The binder covers a largely hydrophobic surface of a histone family DNA-binding protein, where the target's helices meet its β-strands. Phenylalanines and aliphatic side chains form the floor of this site, and basic residues lie around its rim.

Target sequence: MNKSDLAKAVAEKTGLSRAQAGEAVDSAIEAIVGSVKGNDSVQIAGFGTFYAKHREAREVRNPRTGETMMSKARTQAAFRPAAALKDI

Starting design, a 71-residue minibinder: SSSSEKARKEFVKEFRKVFEKAKEKGNEELAEKALVLYVIIEDVAEKLGIPEELYKGGIEQLKLIDEALNQ

The predicted pose of the binder on its target:
Amino acid sequence: MNKSDLAKAVAEKTGLSRAQAGEAVDSAIEAIVGSVKGNDSVQIAGFGTFYAKHREAREVRNPRTGETMMSKARTQAAFRPAAALKDI
Amino acid sequence: SSSSEKARKEFVKEFRKVFEKAKEKGNEELAEKALVLYVIIEDVAEKLGIPEELYKGGIEQLKLIDEALNQ
């Protein structure tokens, strides 16, 4: 399963050519990627939300040795499902 | 990382299960929702460095679709 399969489904539902549907799919994906990189979110009703999840550096303990160490601060792309079953 | 790859493998496995179940039940709407989710999550994840949290969220959505198929 790949973007070609999605583009085919989009073309069938919309009457667009496969090429036009493919460009639309690519543009939507690039918009999601760009938004998350910019620390913004993309909420799609009935589908879910893409967002940037920030994790701060914090003190943690190695459970095997008991030694204290620092985790790294990081930002990670994440996806949150639609809130209720009726939204899918 | 190995945890991200594990999450990706679980996501692909869950997608296959849910998509085939929807097709067997003749539920075209939920089959399409699963397919759209799978393709978008995979491609976004590839472009963003295969983030574990993206796949975990995708798995949660697939489980909601699976629950809907049981009704």
């Amino acid at each position: 399963m790949n973007k070609s399969d999605l583009a085919k489904a989009v073309a069938e539902k919309t009457g667009l050519s496969r090429a036009q549907a493919g460009e639309a799919v690519d543009s939507a994906i690039e918009a999601i990627v760009g938004s998350v990189k910019g620390n913004d979110s993309v909420q799609i009703a009935g589908f879910g939300t893409f967002y940037a999840k920030h994790r701060e550096a914090r003190e943690v303990r190695n459970p095997r040795t008991g030694e204290t160490m620092m985790s790294k601060a990081r930002t990670q792309a994440a996806f949150r499902p639609a809130a209720a079953l009726k939204d899918i | 990382s190995s945890s991200s790859e594990k999450a990706r493998k679980e996501f692909v496995k869950e997608f296959r299960k849910v998509f085939e179940k929807a097709k067997e039940k003749g539920n075209e709407e939920l089959a399409e929702k699963a397919l759209v989710l799978y393709v978008i999550i995979e491609d976004v994840a590839e472009k963003l460095g295969i983030p574990e949290e993206l796949y975990k969220g995708g798995i949660e959505q697939l489980k909601l679709i699976d629950e809907a198929l049981n009704q």

Every structure and every effect on binding described here is computed rather than measured.

The binder's second helix lies across target Leu6, Ile32, Phe47, Phe50 and Phe79. Its first helix meets target Met1, and its third runs alongside target Ala78 to Pro81. Each step mutates the running best, which is initially the starting design.

In step 1, K33T/D43W is evaluated for its effect on binding, and the prediction is strongly unfavorable. Binder Lys33 originally touches target Ile88, while Asp43 rests against target Ile29 and forms a salt bridge with Lys3. The variant cannot be placed reliably on the target. Trading a small acid for a bulky indole may be costly, but the two mutations are not separated.

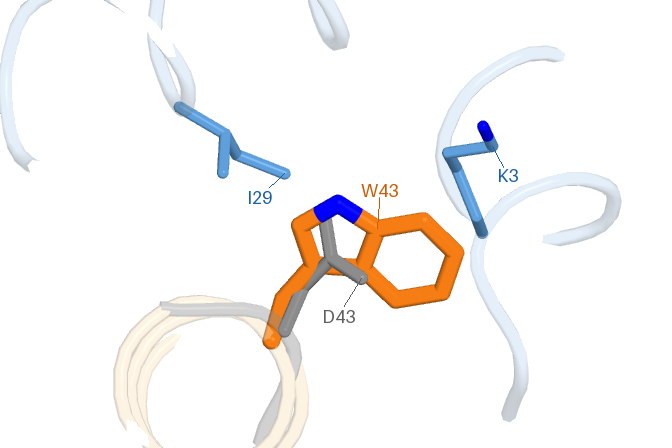
D43W beside target Lys3 and Ile29, with the old side chain in gray, the new one in orange and target residues in blue. Here and below, any dashes link polar atoms that lie close in one sampled model; the description keeps to bonds found in a majority of the models.

Step 2 introduces L37M/G57M, by the model's reckoning a much weaker binder than the running best. Binder Leu37 lies against target Phe47 and Phe79, and Gly57 grazes target Phe79 and Pro81. No dependable complex emerges after mutation, possibly because a long side chain replacing glycine holds the third helix off the target.

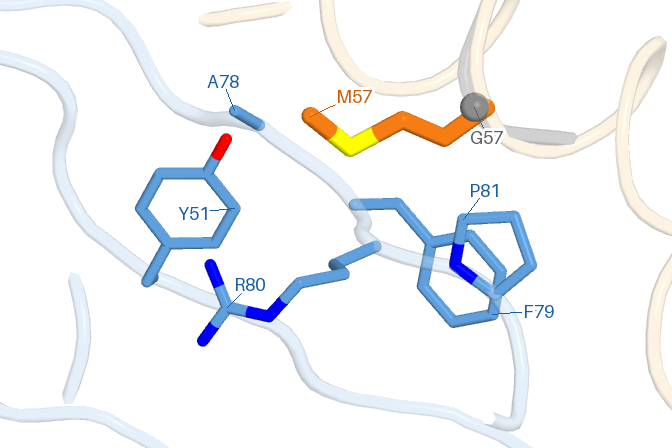
G57M, overlaid on the earlier pose, near target Ala78, Phe79 and Pro81.

Given I40F/L54E in step 3, predicted binding drops sharply. Binder Ile40 and Leu54 both contact target Phe50, and Leu54 also reaches target Ala78 and Phe79. The variant's binding mode is unresolved. Burying a carboxylate in this nonpolar patch is a plausible penalty, although the larger ring at position 40 could also interfere.

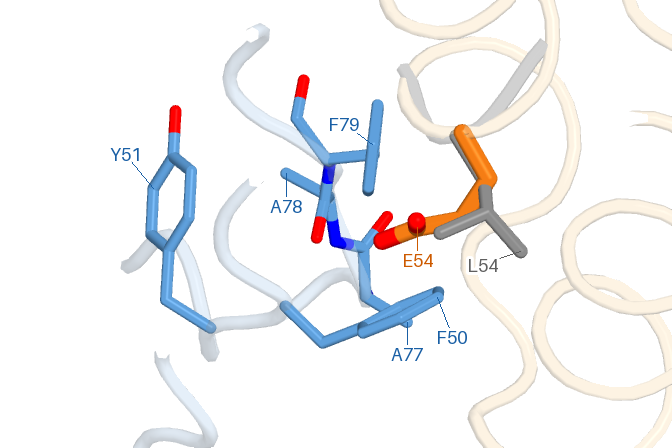
L54E, overlaid on the earlier pose, near target Phe50, Ala78 and Phe79.

In step 4, D43Y/Q61E is expected to disfavor complex formation strongly. The pair removes the acid that engages target Lys3 and puts a charge at binder position 61, where glutamine hydrogen-bonds to the backbone of target Phe47 and touches Pro81. Glutamate lacks the amide's hydrogen-bond donor, which may matter, but there is no trustworthy arrangement to inspect.

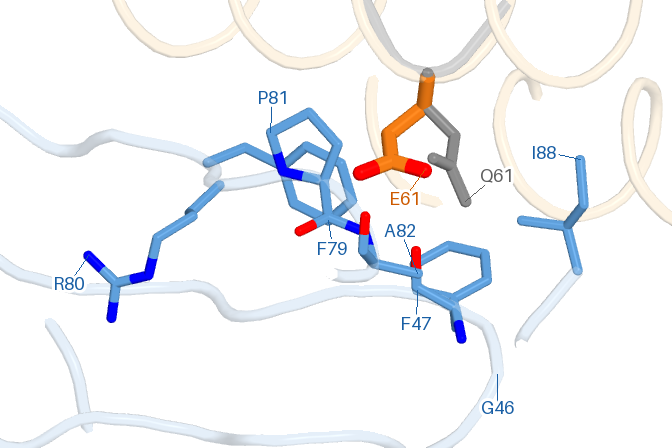
Q61E, overlaid on the earlier pose, near target Phe47, Phe79 and Pro81.

Step 5 evaluates E32Q/Q71E, and the computed call is unfavorable. The salt bridge from binder Glu32 to target Lys13 gives way to a hydrogen bond. The binder's terminal residue only brushes target Leu85 in either form, so the lost charge pair is the likelier cause.

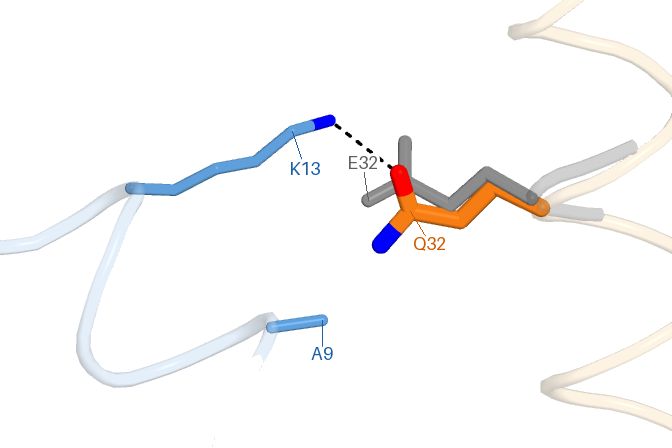
E32Q beside target Ala9 and Lys13.

The E60A variant of step 6 is modelled as about as good a binder as the running best. Alanine keeps the contact that binder Glu60 makes with target Pro81, suggesting that the carboxylate adds little there. The mutation is not carried forward.

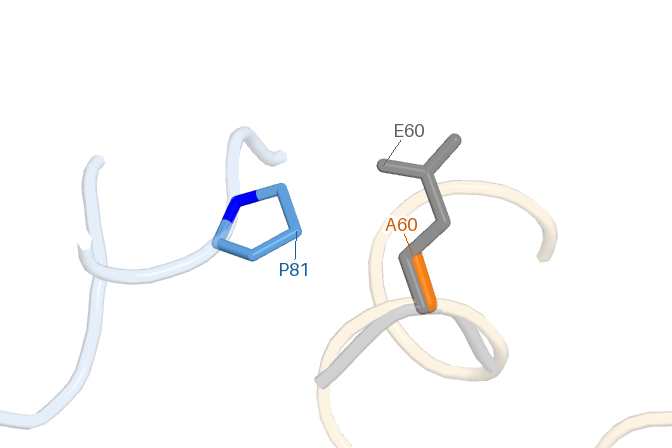
E60A beside target Pro81.

With D43L alone in step 7, predicted binding drops. Leucine still touches target Lys3 and Ile29 but cannot form the salt bridge. Nearby, binder Val39 trades target Lys3 for Met1, and binder Val44 loses target Val33. Binder Lys47 no longer sits close to the like charge of target Lys3, but any relief appears insufficient. The result suggests that an acid suits this rim position better than a hydrophobic group.

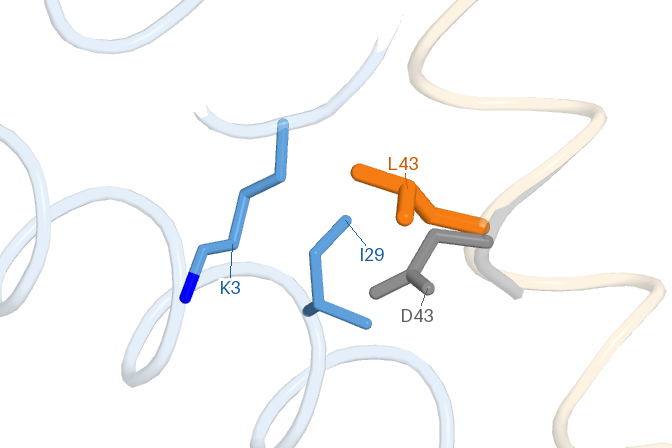
D43L beside target Lys3 and Ile29.

In step 8, L30F/G58L is predicted to disfavor complex formation by a wide margin. Binder Leu30 and Gly58 make only glancing contact with target Ile88 and Phe79, respectively, yet the variant has no well-defined placement. Those contacts do not explain the loss; added bulk may disturb how the binder's own helices fit together.

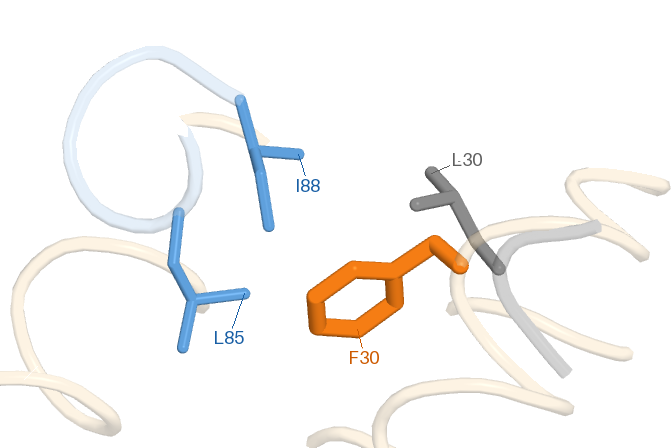
L30F beside target Leu85 and Ile88.

For L48H/P51Y in step 9, the predicted effect is highly unfavorable. Both residues lie in the loop between the binder's second and third helices. Leu48 nestles among target Val33, Val36, Lys37 and Ala77, and Pro51 meets target Gln76 and Ala77. The variant finds no convincing fit, perhaps because histidine is too polar for that niche or because the loop needs proline's rigidity.

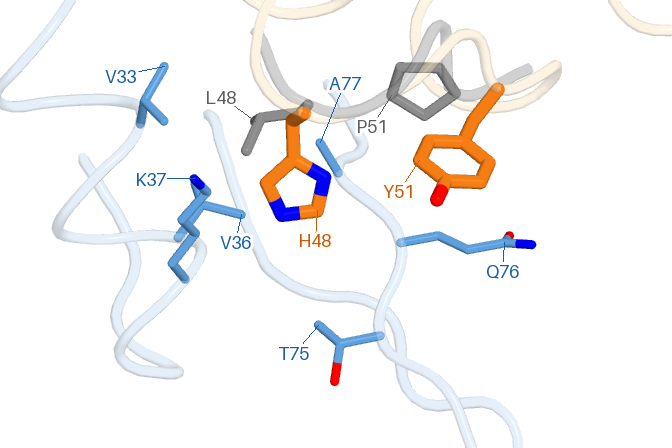
L48H/P51Y near target Val33, Val36, Lys37, Gln76 and Ala77.

Step 10 introduces Q61F, by the model's reckoning a much stronger binder than the running best. The hydrogen bond to the backbone of target Phe47 is lost, but the new ring contacts target Phe47, Phe79, Pro81 and Leu85. Filling this hydrophobic pocket appears to be worth more than the polar bond. The interface also adjusts: binder Ile50 gains target Gln76 and binder Leu64 gains target Lys86, while binder Pro51 leaves target Gln76 and Ala77, and binder Leu54 leaves target Phe79. Q61F is carried forward.

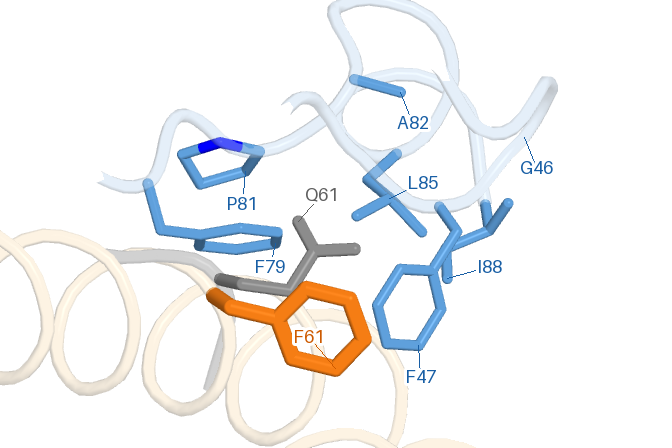
Q61F among target Phe47, Phe79, Pro81 and Leu85.

Given L35Y/G57W in step 11, modelled binding falls steeply. Binder Leu35 touches target Met1, and Gly57 lies just within reach of target Phe79 and Pro81. With both enlarged, the docking becomes uncertain. As with G57M, crowding at position 57 is a reasonable inference, though neither step isolates it.

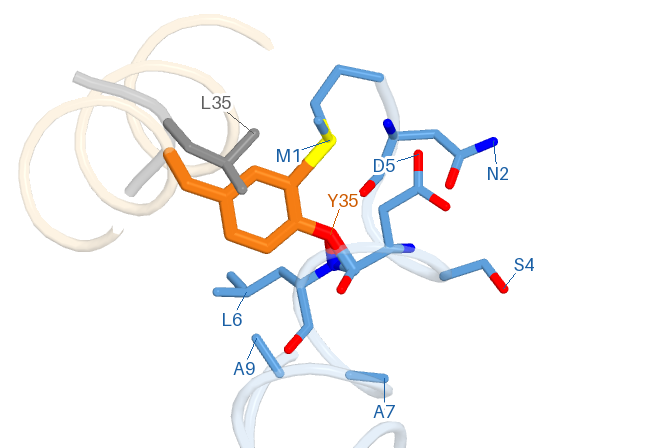
L35Y near target Met1, Asn2, Asp5 and Leu6.

In step 12, F19Y/G58W is expected to hinder complex formation severely. It adds a hydroxyl to the binder ring that contacts target Met1 and an indole where binder Gly58 skims target Phe79. No reliable complex results. Together with G58L, this suggests little room at position 58, although both come with a second mutation.

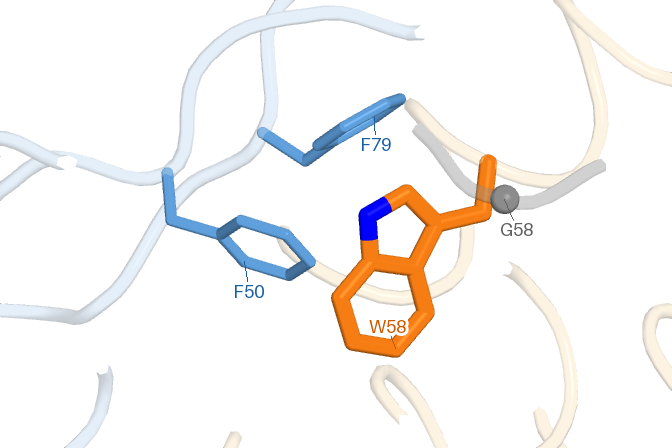
G58W beside target Phe50 and Phe79.

Step 13 evaluates E32D/D43E, and the prediction is favorable. The shorter binder Asp32 keeps the salt bridge to target Lys13 with less side-chain packing. The longer binder Glu43 still contacts target Lys3 and Ile29, though without a salt bridge, and binder Lys47 is no longer close to target Lys3. D43L also separates these lysines, so the benefit may lie in easing repulsion while retaining a negative charge nearby. Neither mutation can be credited alone, and both join the running best.

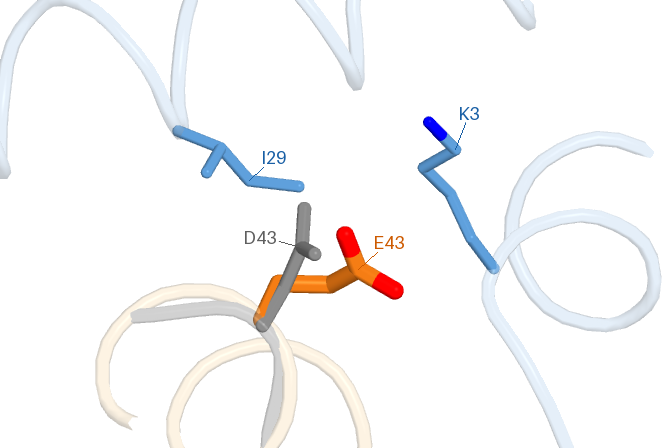
D43E beside target Lys3 and Ile29.

The L37F/I50W variant of step 14 is computed to be a weaker binder than the running best. Binder Phe37 reaches target Phe47 and Phe79 just as leucine does, whereas Trp50 gives up target Gln76 and finds no lasting partner. Binder Lys33 gains contacts with target Phe47 and Ile88 and a hydrogen bond to the backbone of target Gly46. However, binder Phe61, Leu64 and Ala68 lose target Leu85, Lys86 and Ile88, respectively, suggesting that the added bulk loosens the third helix from the target.

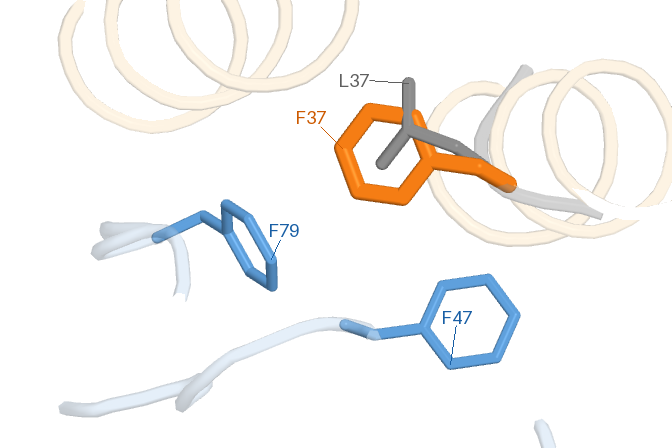
L37F beside target Phe47 and Phe79.

With I40L/L64Y in step 15, predicted binding rises. Binder Leu40 retains target Phe50 and adds Ile32 and Phe47, while binder Tyr64 keeps leucine's contacts with target Pro81, Leu85 and Lys86. Leucine's branching may fit the hydrophobic floor better than isoleucine's, and tyrosine may suit the partly exposed edge. Their contributions are not separated, and both are carried forward.

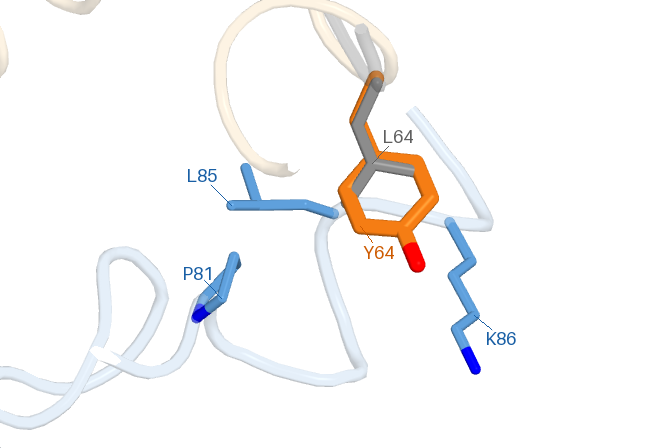
L64Y beside target Pro81, Leu85 and Lys86.

In step 16, E46A is predicted to leave complex formation essentially unaffected. Neither glutamate nor alanine at this position in the binder's second helix makes a persistent contact with the target, consistent with a side chain outside the interface. The mutation is not kept.

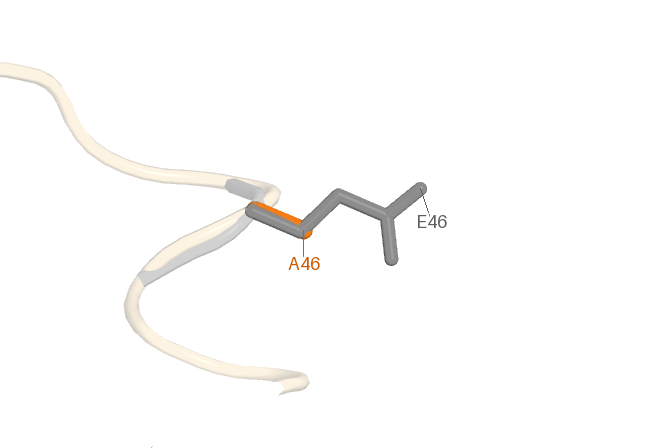
E46A, with no target residue near enough to be drawn.

The best design overall carries E32D/I40L/D43E/Q61F/L64Y. Its interface is modelled with confidence, and it is predicted to bind far better than the starting design.

Final sequence: SSSSEKARKEFVKEFRKVFEKAKEKGNEELADKALVLYVLIEEVAEKLGIPEELYKGGIEFLKYIDEALNQ

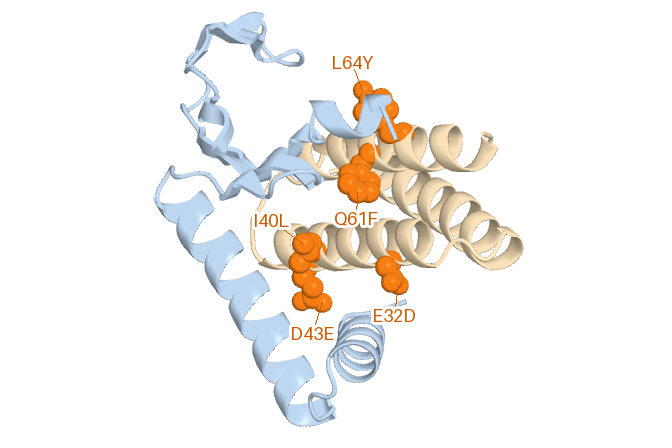
The final complex, with the target in pale blue, the binder in pale orange and side chains that differ from the start as orange spheres.

The predictions favor a binder that covers target Phe47, Phe50 and Phe79 with closely fitted nonpolar side chains. The clearest preference is for phenylalanine at binder position 61, which also reaches target Pro81 and Leu85. Aliphatic binder residues Val36, Leu37, Leu40, Ile41 and Leu54 complete this core. Around it, binder Leu48 sits against target Val33 and Val36, binder Tyr64 covers target Leu85 and Lys86, and binder Phe15, Phe19, Leu35 and Tyr38 surround target Met1. At the basic rim, the predictions favor acids, with binder Asp32 facing target Lys13 and binder Glu43 near target Lys3. Binder Glu53, which is never varied, pairs with target Lys53 and Arg55, while binder positions 46 and 60 tolerate alanine.

The predictions argue against removing the acid at binder position 43 and, on evidence from paired mutations only, against neutralizing position 32, enlarging Gly57 or Gly58, placing polar groups at 48 or 54, or putting aromatic bulk at 37, 40, 50 or 51. A larger side chain appears to help where the target offers a nonpolar pocket with room to receive it.